Client: The target is a Trm112 family protein from Nitrospirota: MSLDPDLLAILCCPETKQGVTLADANLIQQVNAALGKGLVRNKANRLLVGQIEGGLIREDQKILYPIRGQIPVMLIEEGIPLEQILPVQ

The starting design is this minibinder: SLIEELKRIAEEKFPPEVAEIVKRIIEENPEIFEGARSEEQAQIAFFQGFLDVIKRLPPERGKEVKRKFKERFAEDSGTFTEFFQKFARLYREQ

Modelled complex:
């Protein structure tokens, strides 16, 4: 999965203004595995169903914004807290 | 029309320089916008239209537009969120 560089150039976390980068395939595989188990909620507390094609990870690595149709979903409520998937130490 | 109303919402929500670019995005991609009924679909339509506009601009103009959008998105992403919400609501009421 690749994202158009012109979109990356203008995007940041809508909540904290932190930078975002394209999540690597290993992270997406881990997220999709957790989605398959039905254990992932977004920040709107909605249980997520299905798989994602990719995502943008926030600079602090705590939130993932999903990519659908080659376009990132940059809405606060659609962010996926990664603590559900990658336990914080 | 719905396109004209969406352009009015853009003028309401954004400062003039950004609003003119947003209106161009809407004008040049009407079919993509007419299909969007949710906030997510509205954002998808907008950024697809943004890419189309950027690719048609001279490189110097494209860099300037991207800089302005980066600054506005970083400083006021809430305004973009409100725009997408009004956008989706407007089209859903069809």
């Amino acid at each position: 999965m690749s994202l158009d560089p012109d979109l990356l150039a203008i995007l940041c976390c809508p909540e904290t203004k932190q930078g975002v980068t394209l999540a690597d395939a290993n992270l997406i595989q881990q997220v999709n595995a957790a989605l398959g188990k039905g254990l992932v909620r977004n920040k709107a507390n909605r249980l997520l169903v299905g798989q994602i094609e990719g995502g943008l990870i926030r600079e602090d690595q705590k939130i993932l914004y999903p990519i659908r149709g080659q376009i990132p979903v940059m809405l606060i409520e659609e962010g996926i807290p990664l603590e559900q998937i990658l336990p914080v130490q | 029309s719905l396109i004209e109303e969406l352009k009015r919402i853009a003028e309401e929500k954004f400062p003039p320089e950004v609003a003119e670019i947003v209106k161009r995005i809407i004008e040049e991609n009407p079919e993509i916008f007419e299909g969007a009924r949710s906030e997510e679909q509205a954002q998808i339509a907008f950024f697809q239209g943004f890419l189309d506009v950027i690719k048609r601009l001279p490189p110097e103009r494209g860099k300037e537009v991207k800089r302005k959008f980066k600054e506005r998105f970083a400083e006021d992403s809430g305004t973009f969120t409100e725009f997408f919400q009004k956008f989706a609501r407007l089209y859903r009421e069809q």

What does the site look like?

Consultant: The target offers a hydrophobic patch, including L7, I10, L11, I71 and V73, edged by acidic D4 and D6 and basic R68. The binder covers it mainly with helix 3, residues such as Q43, F47 and L51, and helix 4, including K66, K70 and F73. Every structure and binding outcome here is computed, not measured.

Client: Does L51M + K70Y in the binder leave binding unchanged?

Consultant: No, predicted binding goes down, so the start stays. L51 originally rests against the target's D4, D6 and L7, and K70 against I10. The mutant has no reliable pose, so its contacts can't be read.

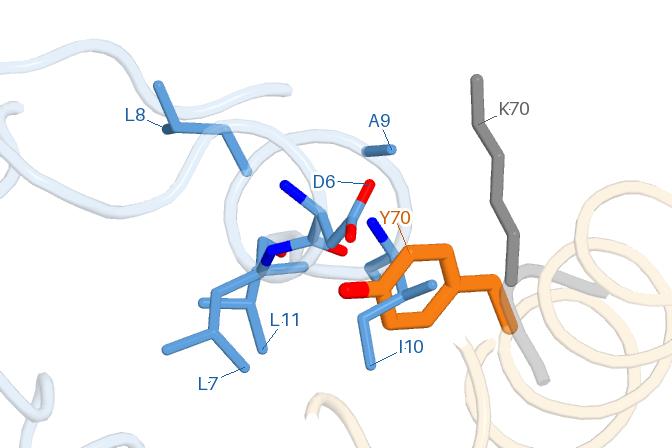
K70Y overlaid on the earlier pose near target A9, I10 and L11, with the old side chain gray, the new orange and target residues blue. Here and below, any dashes link polar atoms that lie close in one sampled model; the discussion ignores those that don't recur across predictions.

Client: Would you keep the I54L + K70F mutant or drop it?

Consultant: Drop it; predicted binding suffers. The original I54 touches target D6, and this mutant's placement is also uncertain. Both mutants replace flexible, charged K70 with a ring, which may fit poorly beside target I10, though neither isolates that change.

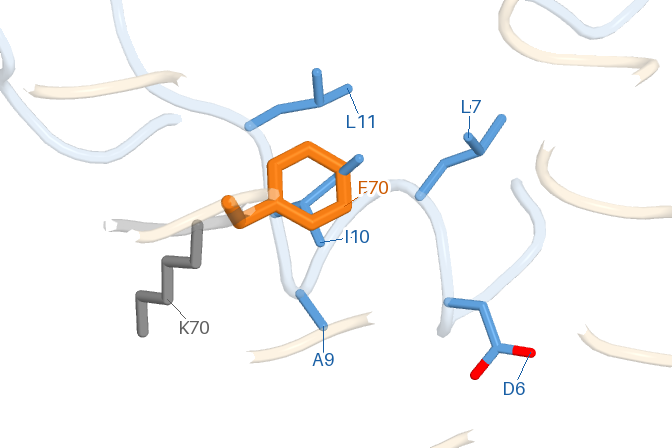
K70F overlaid on the earlier pose near target A9, I10 and L11.

Client: How would F73M change the interaction with the target?

Consultant: It likely wouldn't, so F73 stays. The ring lies against target L11 and C12, while methionine settles on I10. One hydrophobic contact seems to substitute for another.

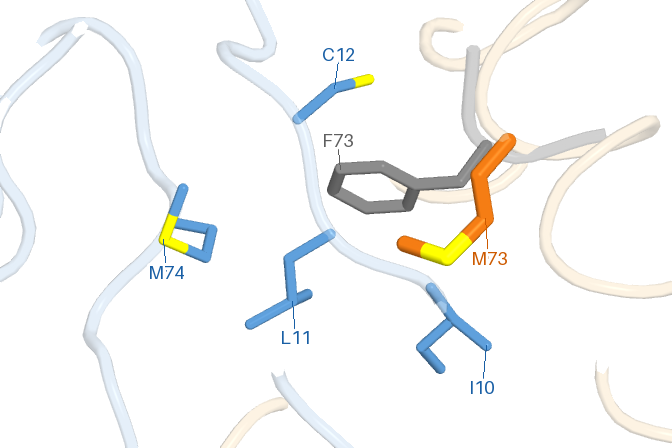
F73M beside target I10, L11 and C12.

Client: Does F50Y leave binding unchanged?

Consultant: No, predicted binding goes up, making this the best design so far. F50 touches only target I10. Tyrosine keeps that contact, extends to D6 and L7, and hydrogen-bonds to the D6 backbone. Its hydroxyl probably suits this border between greasy and polar surface.

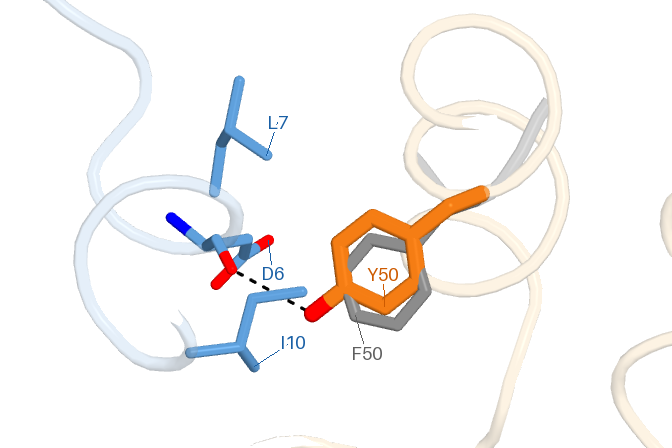
F50Y with target D6, L7 and I10.

Client: Would you keep L51Y + K66L on top of that?

Consultant: Drop it; predicted binding suffers badly, and no dependable pose emerges. Leucine cannot make K66's salt bridge to target D6, and tyrosine may crowd the space by D4 and L7. Either could be responsible.

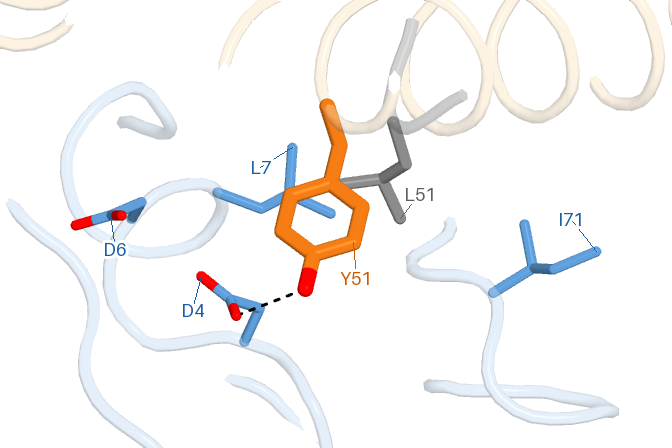
L51Y near target D4, D6 and L7.

Client: How would Q43N + A74E change the interaction?

Consultant: It is predicted to strengthen it greatly, and both changes enter the best design so far. Q43 hydrogen-bonds to the target's M74 backbone; the shorter asparagine bonds to the backbones of both P72 and M74, while still touching V73. Binder I44 also gains V73. Position 74 only grazes target C12 and K17 before and after, so I suspect the asparagine matters more, though the pair isn't separated.

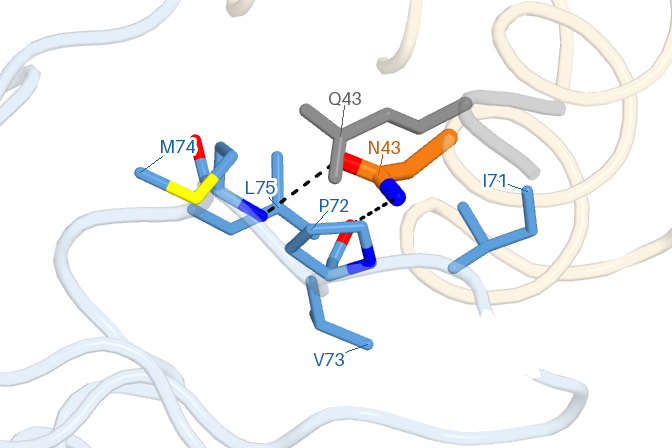
Q43N beside target P72, V73 and M74.

Client: Does E40R + E74L leave binding unchanged?

Consultant: Yes, essentially unchanged in the prediction, so neither is adopted. E40 forms a salt bridge with target R68 but sits near like-charged E78. Arginine reverses this, pairing with E78 and sitting near R68, plausibly an even trade. L74 adds contact with target C12 without a net gain.

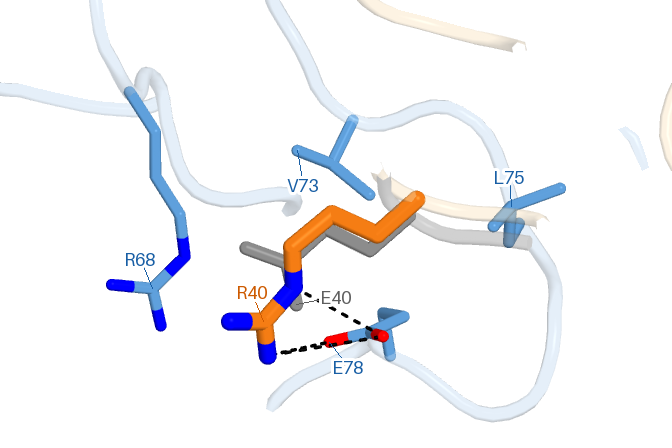
E40R with target R68, V73 and E78.

Client: Keep or drop L51M + K66N?

Consultant: Drop it; predicted binding falls sharply. M51 holds target D4 and L7 but leaves D6. N66 trades the D6 salt bridge for a backbone hydrogen bond. Binder Y50 also loses its hydrogen bond and its contact with D6 and L7. I infer that the grip around D6 depends on several neighbors together.

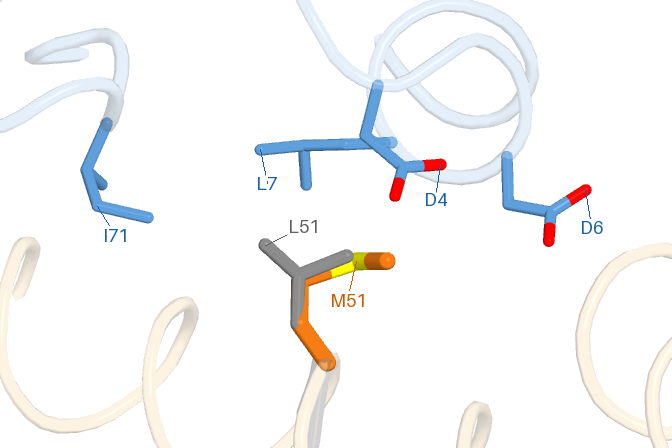
L51M near target D4, D6 and L7.

Client: What would I44Y + K70L do to the interaction?

Consultant: It would weaken it greatly, by prediction, leaving no trustworthy pose. I44 fits against target I71 and V73, where tyrosine may be too bulky. Position 70, beside target I10, also loses its charge again, so the cause is ambiguous.

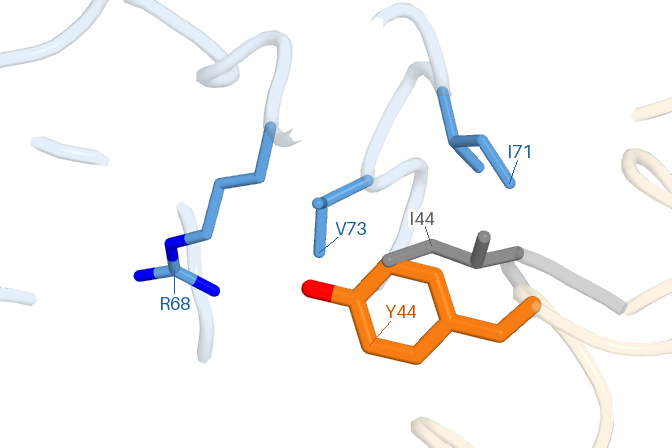
I44Y near target R68, I71 and V73.

Client: Does F47I + Q48I leave binding unchanged?

Consultant: No, predicted binding goes far down, and the placement becomes uncertain. F47 spans target L7, I10, L11 and I71, and Q48 leans on I71. A shorter, branched isoleucine probably cannot fill the ring's space, though Q48I may contribute.

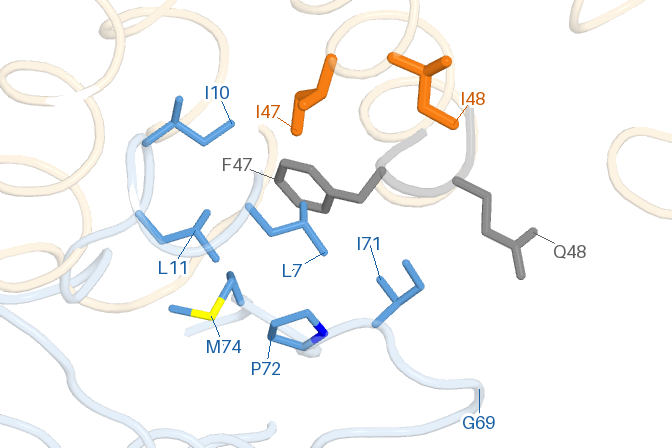
F47I and Q48I overlaid on the earlier pose near target L7, I10, L11 and I71.

Client: Would you keep I44V + Y50R?

Consultant: Drop it; expected binding suffers heavily, with no convincing pose. Valine offers less surface to target I71 and V73, while arginine puts a charge where Y50's ring meets L7 and I10. Nearby acidic D6 apparently isn't enough to rescue the pair.

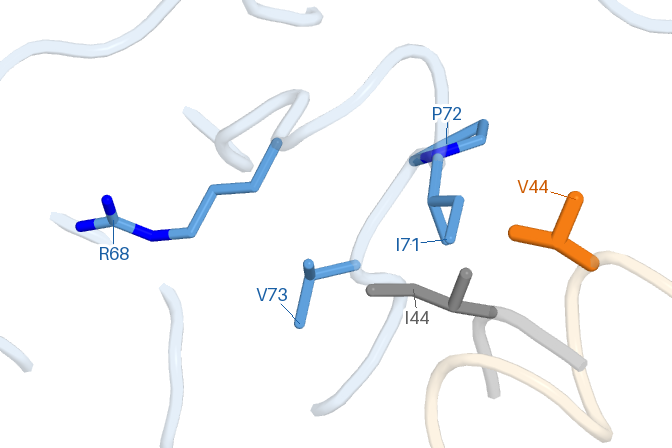
I44V near target I71 and V73.

Client: How would F47M + Y50L affect the interaction?

Consultant: It is modelled to weaken it greatly. M47 retains target L11 and I71 but loses L7 and I10. L50 touches only I10 and cannot make tyrosine's hydrogen bond. Binder F69 slips off I10 as well, and N43 off V73. Hydrophobic character alone seems insufficient without the reach of these rings.

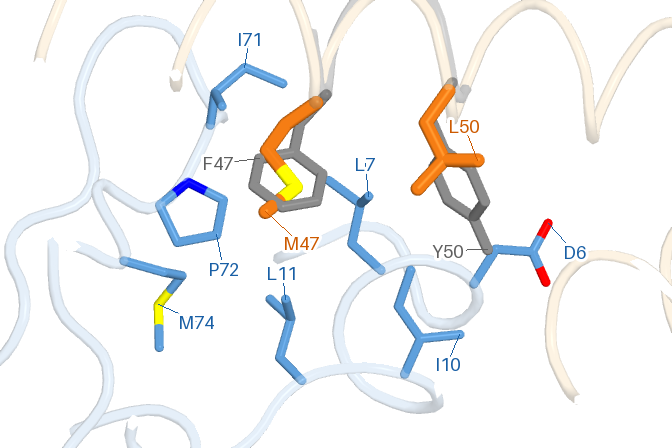
F47M and Y50L with target D6, L7, I10, L11 and I71.

Client: Does F47W + F73V leave binding unchanged?

Consultant: No, predicted binding goes down. W47 keeps target L7, I10 and L11 but gives up I71, and V73 barely reaches the I10 and L11 that F73 covers. Binder K70 gains a hydrogen bond to the A9 backbone, but Y50 loses its own to D6. The larger ring may displace its neighbors, or the valine may leave a gap.

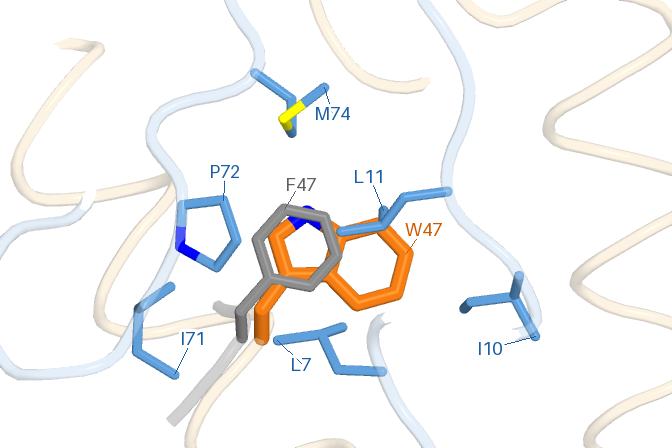
F47W near target L7, I10, L11 and I71.

Client: Keep or drop V18L + E93Q?

Consultant: Keep it; predicted binding improves, giving a new best design so far. Neither position, in binder helices 2 and 5, steadily touches the target before or after. Binder F73 shifts from I10 toward C12 and P14, but the contacts don't really explain the gain.

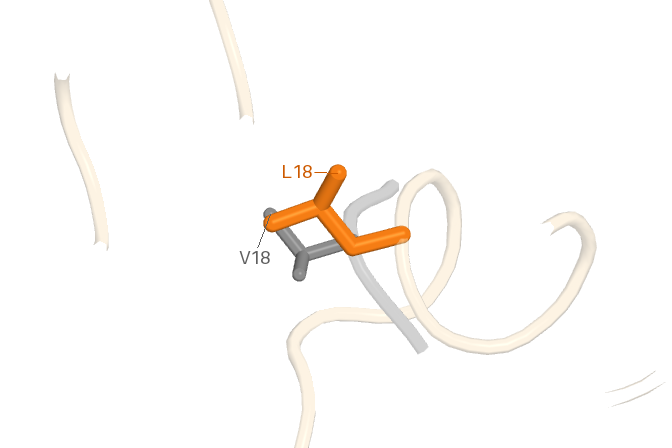
V18L, with no target residue close enough to draw.

Client: How would L51I + E74K change the interaction?

Consultant: It should strengthen it, according to the prediction, and both changes carry forward. I51 keeps target D4 and L7 and releases D6, while binder F47 loses I10. K74 now rests on C12, which glutamate only brushes. Lysine also removes a negative charge facing an acidic target, which may help. Similar contacts appear with M51 and L74 in mutants that don't improve, so contacts alone can't assign the credit.

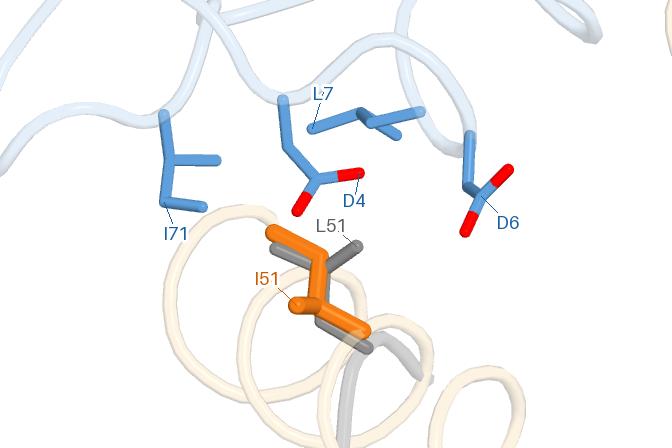
L51I with target D4, D6 and L7.

Client: Does Q41D + K70R leave binding unchanged?

Consultant: No, computed binding goes down, so neither is kept. Arginine lies on target I10 just as lysine does, position 41 has no steady target contact either way, and binder F47 even regains I10. The contacts don't account for the loss.

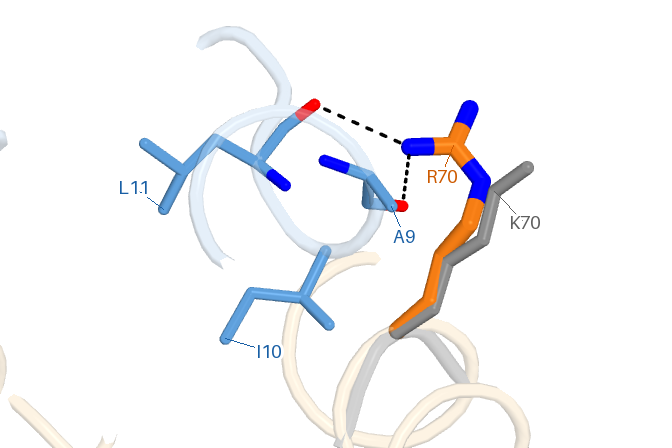
K70R beside target A9, I10 and L11.

Client: Would you keep K70R + F73M?

Consultant: Drop it; predicted binding suffers. R70 still touches target I10, but M73 holds only C12, where F73 covers L11, C12 and P14. Binder I44 loses V73 too. F73M alone is neutral in the starting design, so the ring may matter more now that it reaches P14, or the combination may be at fault.

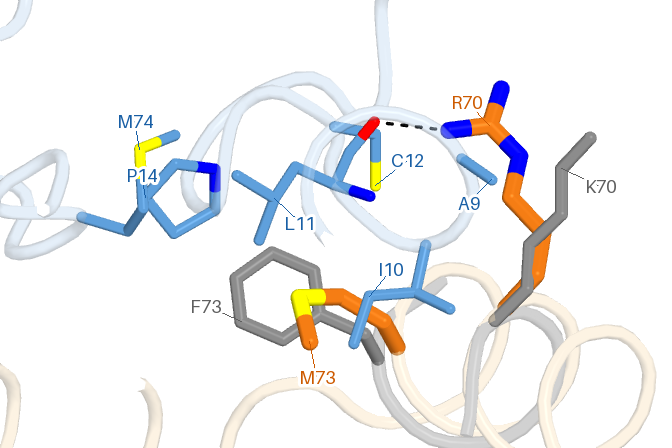
F73M and K70R near target I10, L11, C12 and P14.

Client: How would S38T + K70R change the interaction?

Consultant: It likely wouldn't, and the best design so far stands. Loop position 38 makes no lasting target contact with either residue, and R70 keeps I10. Arginine therefore looks tolerable, suggesting that the losses in the other K70R mutants involve their partner changes.

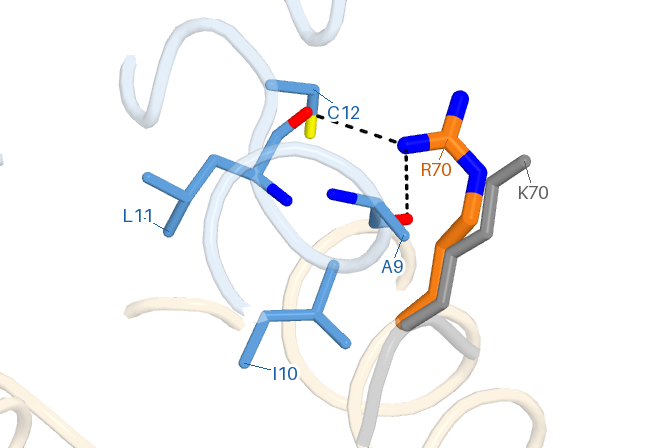
K70R with target A9, I10, L11 and C12.

Client: Which design comes out best overall?

Consultant: The one carrying V18L + Q43N + F50Y + L51I + A74K + E93Q. It has a confidently modelled interface and far better predicted binding than the start: SLIEELKRIAEEKFPPELAEIVKRIIEENPEIFEGARSEEQANIAFFQGYIDVIKRLPPERGKEVKRKFKERFKEDSGTFTEFFQKFARLYRQQ

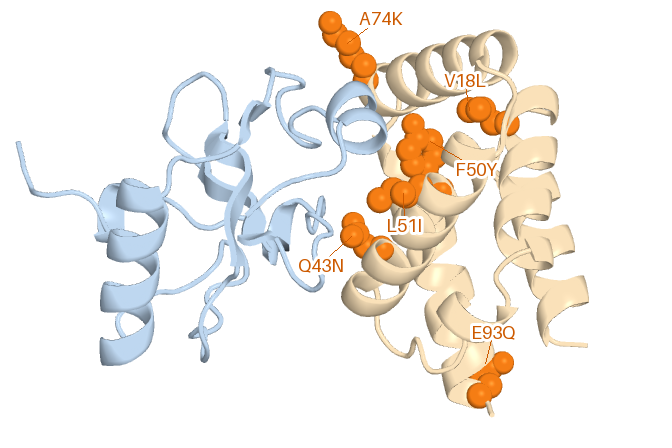
The final complex, with the target pale blue, the binder pale orange and side chains that differ from the start as orange spheres.

Client: So what does this target want from a binder?

Consultant: The predictions favor a fitted hydrophobic center with polar anchors around it. In the center, binder F47 covers target L7, L11 and I71, I44 meets I71 and V73, I51 meets L7, and F73 reaches L11, C12 and P14. Among the anchors, Y50 has the clearest support, laying a ring on L7 and I10 while bonding to the D6 backbone. A short amide at 43 suits the backbone of target P72 and M74.

They also favor lysines at binder 55 and 66 facing the acidic D4 and D6 edge, and a long, positive side chain at 70 along I10. Binder position 40 appears to accept either charge.

The predictions argue against replacing the rings at 47 and 50, resizing I44, removing K66's charge, or putting aromatics or leucine at 70. Those warnings come from paired changes, so each is an inference about the individual position.